A cysteine sits in a loop just past the end of a helix, in the middle of the site considered here on a bacterial homolog of the transcriptional repressor SmtB. Nearby helices present tryptophan, leucine, histidine and isoleucine, while the neighbouring strands carry arginines, a glutamate and a tyrosine.

The target sequence is: MSDCQRPNRPESLPPEHIPRVEELQTVSVLFKQLSDASRLRIFWLLCHCEACGTELAGIVEMTPPAVAHHLRLLRSSHLLVSRREGKEVYYRAADTAQSQALHHMIEEMVEISCPRDGRR

The starting binder is a nanobody: QLQLVESGGGLVQPGGSLRLSCEASGFTVSLYTMYWYRQAPGKQRELVAFIDKDGVPVYADSVKGRFTISRDNAKNTVYLQMNSLRPEDTAIYYCVTVIERGGEYPRYWGKGTPVTVSS

This is the structural model for those sequences.
């Protein structure tokens, strides 16, 4: 009964005006990596270096299991690549558009929030 | 013919200072992340500090506030200024970099420079 009054010709907007829900869900998954300051810091470090979990633990003042947890989340989101060298697994940020965009956004948002050299 | 040559190590009293140098040849230090590692006898090697391509330094918790990594691009040299040295800083210090070649990421190590901190 109530459905008989809907318009039969929905207004369509060009895609560049309104992203589709599916596109926003994909972006939302990438932004979830930003929801934890420790994970954000680990990702940032791996944009600037290659390191294994125990080395990262010594830099970020966390236990190795806590670092391993964040590395698993970042890797499952395809933001990191890894390679084995001897007994260790070394990580670095993936060379992908998504990783580069997140890295750039982190640096810009940090500069906006905590400017280092804009106030002499 | 990549080479990394560390120098400046030695024997120093607790509380003292040393400045390590890493002179690079065969590549330009400002194009790569440069690392300082250390390894004490019987222990695993430890990442101490790095400086990335943009000159951003990062330190391990154990040395933060006491060590300073820097570079001089004109001399193609990286430095580690070590202040307030402690006996636990005793180790061989290595200069390291990673240079991508053919889809692989080999690590290049210097020969190391020994640092001993003891009274």
């Amino acid at each position: 009964m109530s459905d008989c009054q809907r318009p039969n010709r929905p207004e369509s907007l060009p895609p560049e005006h309104i992203p589709r829900v599916e596109e926003l869900q994909t972006v939302s998954v990438l932004f979830k990596q930003l929801s934890d300051a420790s994970r954000l810091r680990i990702f940032w470090l791996l944009c600037h270096c290659e390191a294994c979990g125990t080395e990262l633990a010594g830099i970020v003042e966390m236990t190795p299991p806590a670092v391993a947890h964040h590395l698993r989340l970042l890797r499952s989101s395809h933001l990191l690549v890894s390679r084995r060298e001897g007994k260790e697994v070394y990580y670095r940020a993936a060379d992908t558009a998504q990783s580069q965009a997140l890295h750039h956004m982190i640096e810009e948002m940090v500069e906006i929030s905590c400017p280092r050299d804009g106030r002499r | 013919q990549l080479q990394l040559v560390e120098s400046g190590g030695g024997l120093v009293q607790p509380g003292g200072s040393l400045r390590l140098s890493c002179e690079a040849s065969g590549f330009t230090v400002s194009l790569y992340t440069m690392y300082w590692y250390r390894q004490a006898p019987g222990k695993q090697r430890e990442l101490v500090a790095f400086i990335d391509k943009d000159g951003v330094p990062v330190y391990a918790d154990s040395v933060k506030g006491r060590f300073t990594i820097s570079r001089d691009n004109a001399k193609n040299t990286v430095y580690l200024q070590m202040n307030s040295l402690r006996p636990e800083d005793t180790a061989i210090y290595y200069c390291v970099t990673v240079i991508e070649r053919g889809g692989e990421y080999p690590r290049y190590w210097g020969k190391g420079t020994p640092v001993t901190v003891s009274s």

Residues are numbered sequentially along each chain, not by an antibody scheme. Every structure and outcome below is a model's prediction, plausible but untested by experiment. Each mutant is made from, and compared with, the best design so far, called the parent sequence.

What does T33Q do in the binder's CDR1, where Thr33 hydrogen-bonds to the backbone of target His48 and rests against that central cysteine, Cys49?

The mutant is a much poorer predicted binder, and the model cannot place it reliably. Glutamine is probably too long for a spot where a short side chain already reaches the target's backbone.

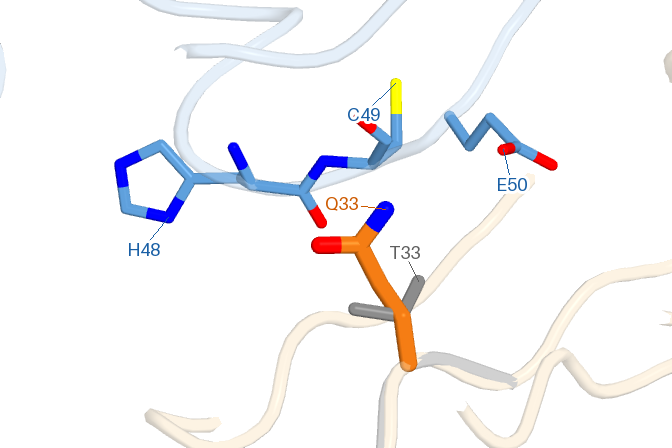
T33Q is overlaid on the parent pose, with the old side chain gray, the new one orange, and target His48, Cys49 and Glu50 blue. The close-ups each come from a single predicted structure, whose polar contacts are dashed; a bond that most other predictions lack is treated as absent in the text.

In CDR3, binder Tyr105 lies against target Arg83 and Arg92 and hydrogen-bonds to both, reaching Arg83 through its backbone. How does Y105E fare?

It gives a better predicted binder and becomes the parent sequence. Glu105 itself makes no lasting contact, but binder Pro106 now leans on Arg83, and binder Glu100 forms a salt bridge with Arg92, although it also nears the like charge of target Glu50. The benefit seems to come from a rearranged loop.

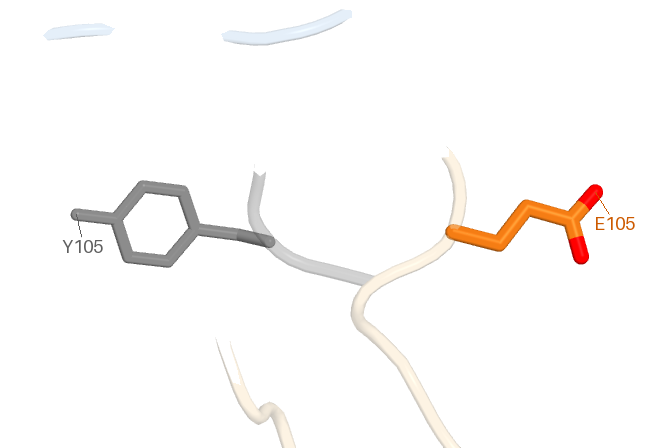
Y105E is shown with the earlier binder overlaid on the new pose.

Binder Phe50, in CDR2, covers target Leu45, His48 and Cys49. What follows from F50L?

The result is a far poorer predicted binder with no dependable pose. Leucine is still hydrophobic, so the loss suggests that the breadth and flatness of the ring matter.

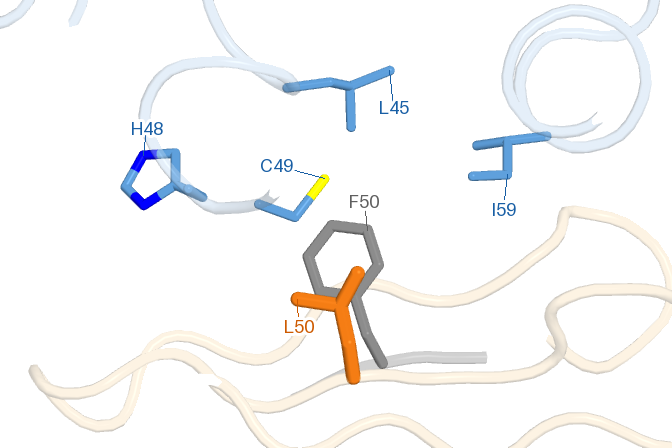
F50L appears beside target Leu45, His48, Cys49 and Ile59.

What about V58L+P106D, given that CDR2's Val58 touches target Trp44, Leu45 and Ile59, and CDR3's Pro106 touches target Arg83?

This mutant is a poorer predicted binder. Leu58 keeps Trp44 and Leu45 but loses Ile59, and Asp106 lies near the negative target Glu85. Binder Glu105 takes over from Glu100 both the salt bridge to Arg92 and the closeness to Glu50, while Thr33 gains packing on Cys49. Charge repulsion or a looser hydrophobic fit could be responsible, and the pair does not separate them.

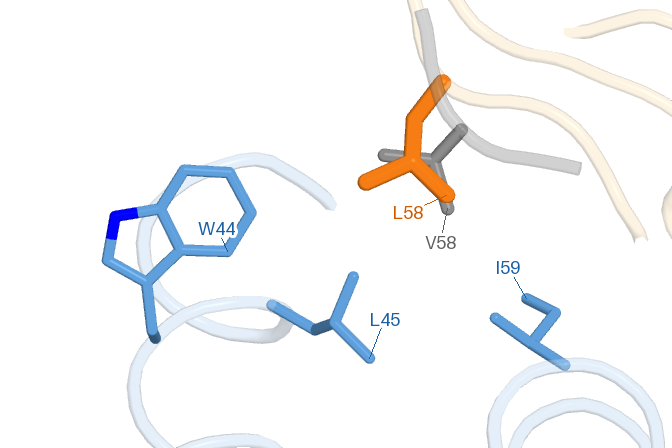
V58L is shown with target Trp44, Leu45 and Ile59.

Binder Tyr35, in CDR1, presses on target Cys49 and hydrogen-bonds to the backbone of Glu50, while binder Phe50 covers Leu45, His48 and Cys49. How does Y35N+F50D compare?

It is a much poorer predicted binder, for which no trustworthy complex emerges. Replacing both rings with small polar groups probably strips the packing around Cys49, though neither mutation can be blamed alone.

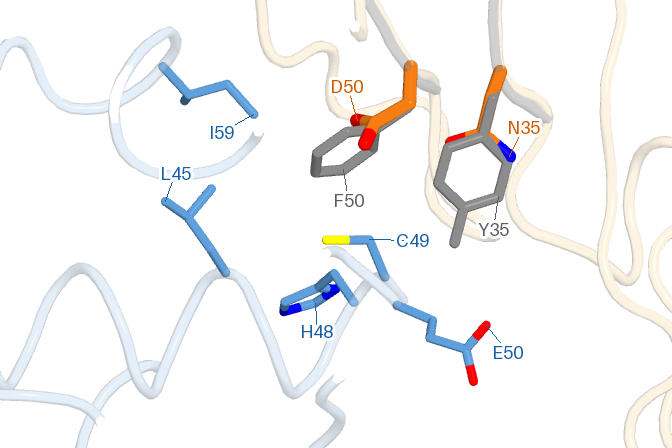
Y35N+F50D is overlaid on the parent pose near target Leu45, His48, Cys49, Glu50 and Ile59.

Y35R+Y59N replaces the same tyrosine at target Cys49 and Glu50, together with CDR2's Tyr59, which only grazes target Ile59. What is the effect?

The pair makes a far poorer predicted binder, and its placement is uncertain. Arginine might seem suited to Glu50, but the tyrosine bonds to that residue's backbone, where geometry likely counts for more than charge. Losing Tyr59 may also contribute.

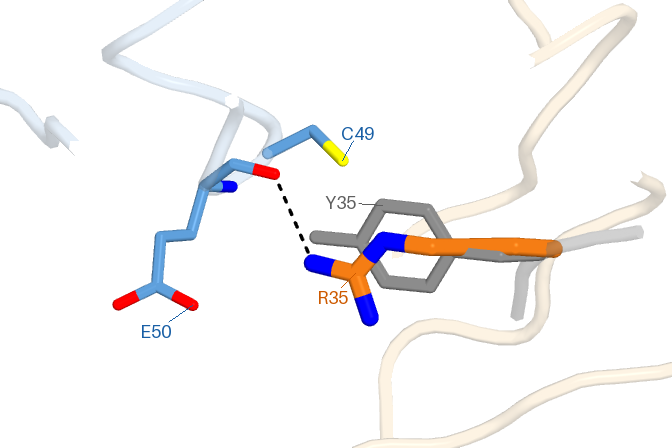
Y35R appears with target Cys49 and Glu50.

How does V58I+P106E do, again replacing the binder valine on target Trp44, Leu45 and Ile59 and the proline on target Arg83?

Predicted binding is about the same, so the parent sequence stays. Ile58 contacts Trp44 and Leu45, and Glu106 only brushes Arg83. Binder Thr33 gains packing on Cys49, and Glu105 bonds to Arg83 through its backbone while nearing Glu50. Meanwhile, binder Phe50 loses Leu45, and Glu100 leaves Arg92 and Glu50. These gains and losses may roughly cancel.

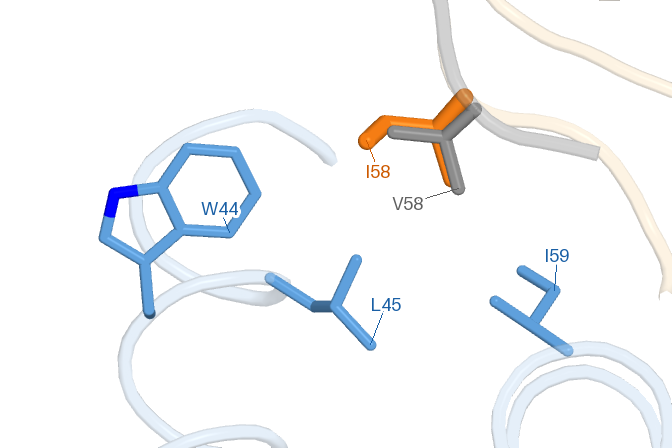
V58I is shown against target Trp44, Leu45 and Ile59.

Binder Arg107, in CDR3, forms a salt bridge with target Glu50 and lies along Glu85 and Tyr90, close to the positive Arg83. What happens with R107D?

A much poorer predicted binder results, with no settled pose. Aspartate could in principle pair with Arg83, but it probably falls short while putting negative charge near Glu50 and Glu85.

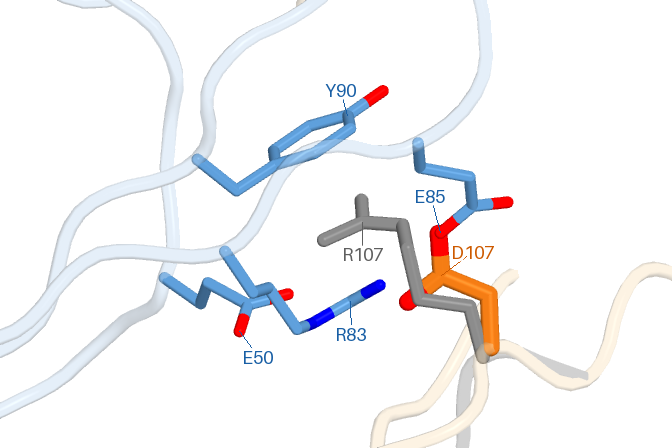
R107D is overlaid on the parent pose among target Glu50, Arg83, Glu85 and Tyr90.

What does Y35L do by itself, where binder Tyr35 meets target Cys49 and the backbone of Glu50?

This is a far poorer predicted binder, which the model cannot dock with confidence. The single mutation shows that position 35 matters in its own right, presumably because leucine supplies neither the ring nor its hydrogen-bonding hydroxyl.

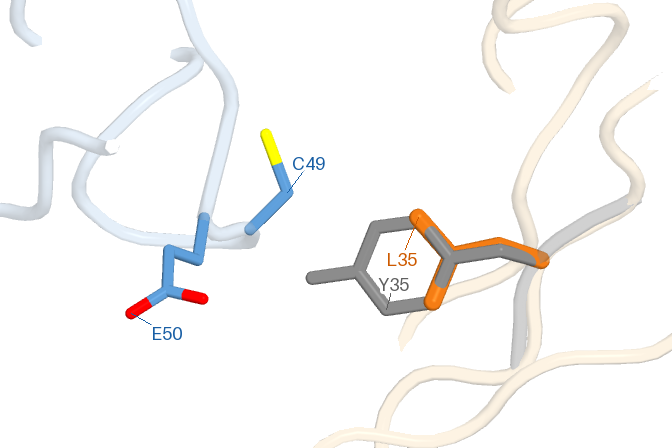
Y35L is overlaid on the parent pose beside target Cys49 and Glu50.

R107Y puts a ring where binder Arg107 pairs with target Glu50 and touches Glu85 and Tyr90. How does it fare?

The mutant is a much poorer predicted binder and lacks a reliable pose. Tyrosine offers packing surface and adds no negative charge, so the missing salt bridge is a likely cause.

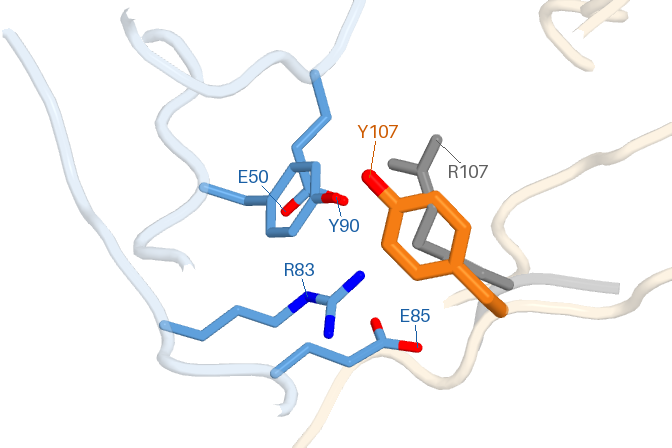
R107Y appears among target Glu50, Arg83, Glu85 and Tyr90.

What comes of F50Y, which adds a hydroxyl to the binder ring over target Leu45, His48 and Cys49?

It yields a far poorer predicted binder whose position is unresolved. There may be no room for the hydroxyl, or no partner to compensate for taking it out of water.

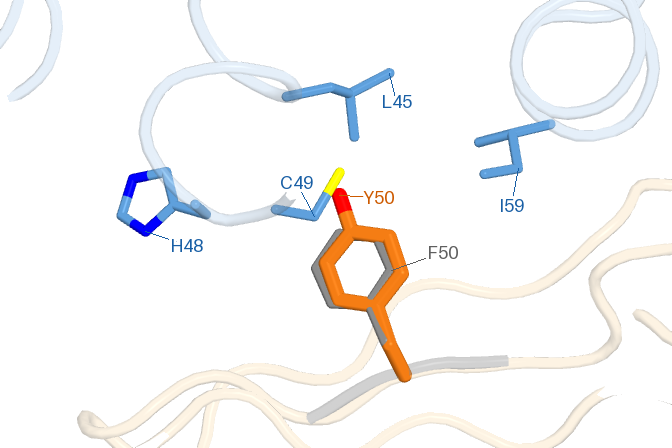
F50Y is overlaid on the parent pose with target Leu45, His48, Cys49 and Ile59.

And F50I, which swaps that ring on target Leu45, His48 and Cys49 for a branched aliphatic chain?

This mutant is a poorer predicted binder, though the drop is smaller than with leucine or tyrosine. Ile50 reaches only Cys49, and binder Thr33 loses its bond to His48. Elsewhere, binder Val56 meets His48, Asp61 and Arg107 bond to the backbones of target Ile59 and Glu50 respectively, and Glu100 moves away from Glu50. These adjustments apparently cannot replace the ring's coverage.

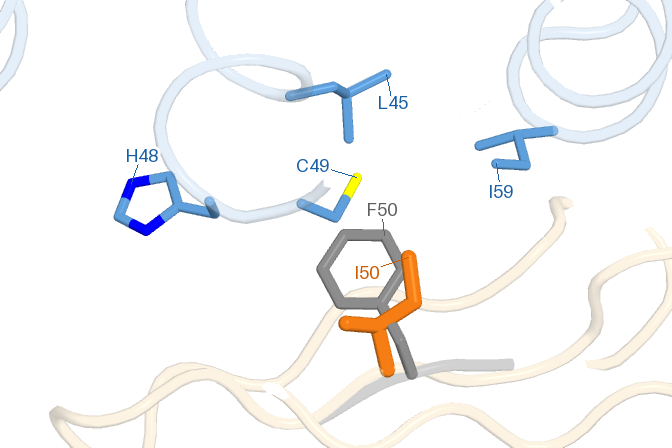
F50I is shown with target Leu45, His48, Cys49 and Ile59.

In the parent sequence, Glu105 has no stable partner and Pro106 rests on target Arg83. What does E105Y+P106S do?

It produces a better predicted binder, and both mutations are carried forward. The restored Tyr105 recovers its packing and hydrogen bonds with Arg83 and Arg92, while Ser106 merely skims Arg83 and Glu85. Binder Val98 now touches target Glu50, and Glu100 leaves both Glu50 and Arg92. Only P106S distinguishes this sequence from the start, so serine accounts for the advance over that design, perhaps by freeing the loop from proline's rigid backbone.

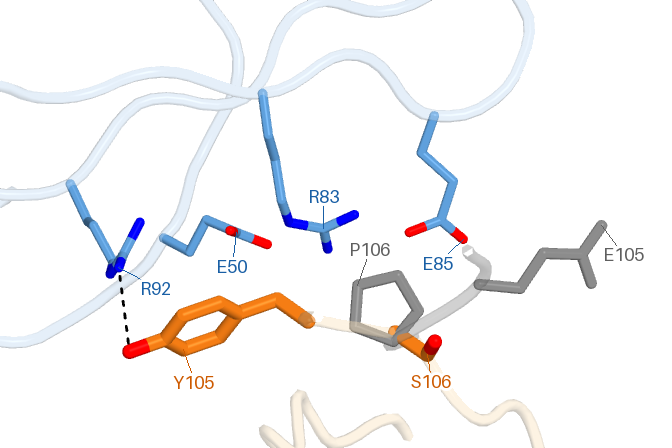
E105Y+P106S is shown near target Glu50, Arg83, Glu85 and Arg92, with the earlier binder overlaid on the new pose.

With binder Tyr105 bonded to target Arg83 and Arg92, and Ser106 lightly touching Arg83 and Glu85, how does Y105F+S106D compare?

It is a comparable predicted binder, and the parent sequence is kept. Phe105 retains the packing on both arginines and the backbone bond to Arg83, losing the bond to Arg92, while Asp106 just brushes Arg83. The tyrosine hydroxyl looks dispensable, unless the second mutation masks its loss.

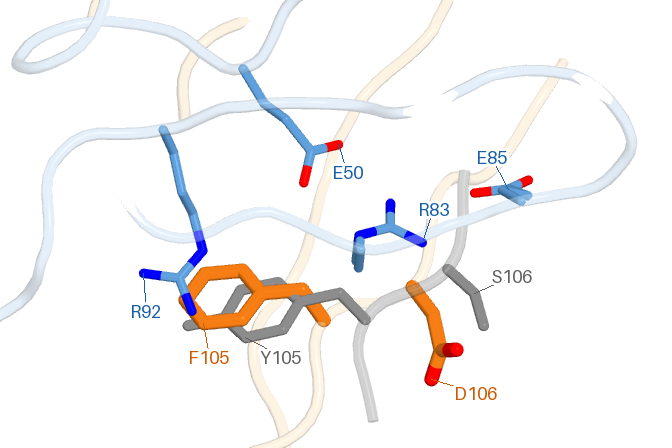
Y105F+S106D appears with target Glu50, Arg83, Glu85 and Arg92.

Binder Arg107 now holds target Glu50 by a salt bridge and a hydrogen bond to its backbone, still lying against Glu85 and Tyr90. What is the effect of R107N?

The mutant is a much poorer predicted binder, without a credible pose. Asparagine can donate hydrogen bonds, but it lacks the reach and positive charge that this position seems to need.

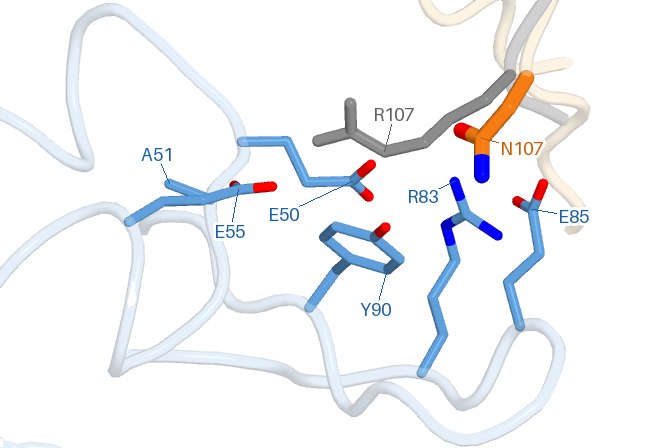
R107N is overlaid on the parent pose near target residues including Glu50, Arg83, Glu85 and Tyr90.

How does F50Y behave in the current parent sequence, where Phe50 still spans target Leu45, His48 and Cys49?

Once more it gives a far poorer predicted binder. This time there is a pose to inspect: Tyr50 keeps only Cys49, and binder Tyr105 loses its hydrogen bond to Arg92. That fits the idea that the hydroxyl displaces the ring from its seat.

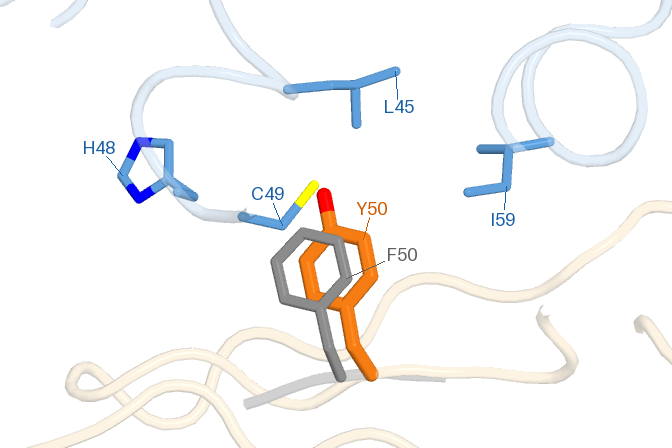
F50Y is shown beside target Leu45, His48, Cys49 and Ile59.

What about Y105E+R107W, which replaces the binder tyrosine on target Arg83 and Arg92 and the arginine on target Glu50, Glu85 and Tyr90?

Together they make a much poorer predicted binder that cannot be placed with any certainty. Tryptophan is the likelier culprit, since Y105E helps in an earlier background and every other replacement of Arg107 does badly, but it is not tested alone.

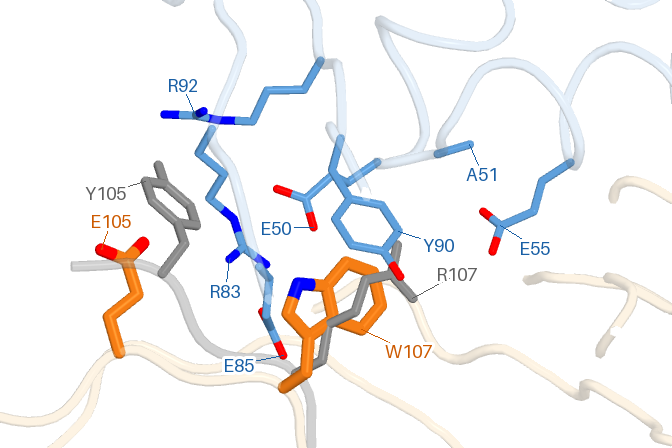
Y105E+R107W is overlaid on the parent pose near target residues including Glu50, Arg83, Glu85, Tyr90 and Arg92.

Binder Pro57 sits in CDR2 between Val56 and Val58 and makes no persistent contact with the target. What does P57I do?

The mutant is a better predicted binder and becomes the parent sequence. Ile57 has no steady partner either, but neighbouring Val56 gains packing on target His48. The contacts explain little here, though removing proline may let the backbone settle closer.

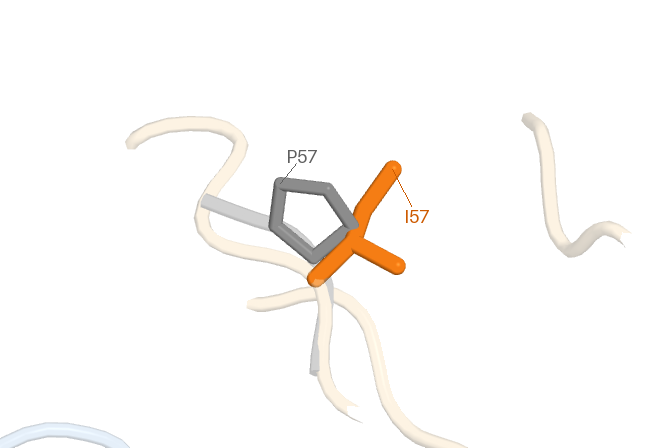
P57I is shown in close-up on the binder.

The best design overall carries P57I+P106S and is a far better predicted binder than the start, with a confidently modelled interface.

Its sequence is: QLQLVESGGGLVQPGGSLRLSCEASGFTVSLYTMYWYRQAPGKQRELVAFIDKDGVIVYADSVKGRFTISRDNAKNTVYLQMNSLRPEDTAIYYCVTVIERGGEYSRYWGKGTPVTVSS

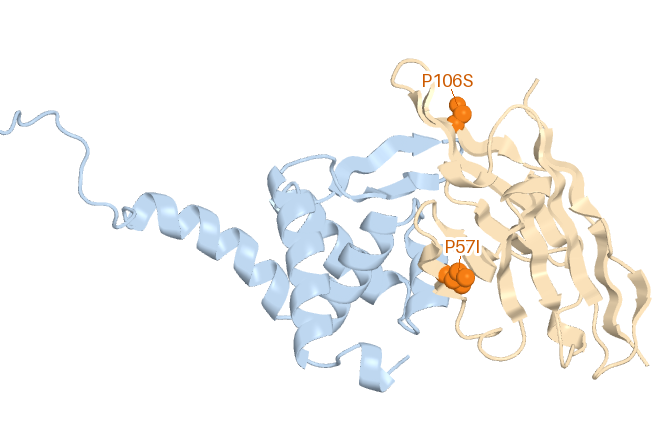
The final complex has the target in pale blue and the binder in pale orange, with the side chains of P57I+P106S as orange spheres.

Against this target, the predictions favor aromatic packing around Cys49 and a long, positive side chain at Glu50. Binder position 50 wants phenylalanine across target Leu45, His48 and Cys49, and position 35 wants tyrosine, which also bonds to the backbone of Glu50. Position 33 prefers short threonine to glutamine. Position 107 wants arginine, pairing with Glu50 and lying along Glu85 and Tyr90. Every mutant that alters one of these positions is a poorer predicted binder, so even conservative swaps are best avoided there.

The edges allow more freedom. Binder Val58 suits the hydrophobic patch of target Trp44, Leu45 and Ile59, and an aromatic ring at 105 suits Arg83 and Arg92, although glutamate also works with a rearranged loop. Acidic residues at 106 bring no gain in the pairs tried. Framework contacts, such as binder Tyr37 and Leu47 on target Glu55, persist but go untested. Finally, the predictions favor isoleucine at 57 and serine at 106 over the original prolines, residues that hardly touch the target and may help their neighbours fit it.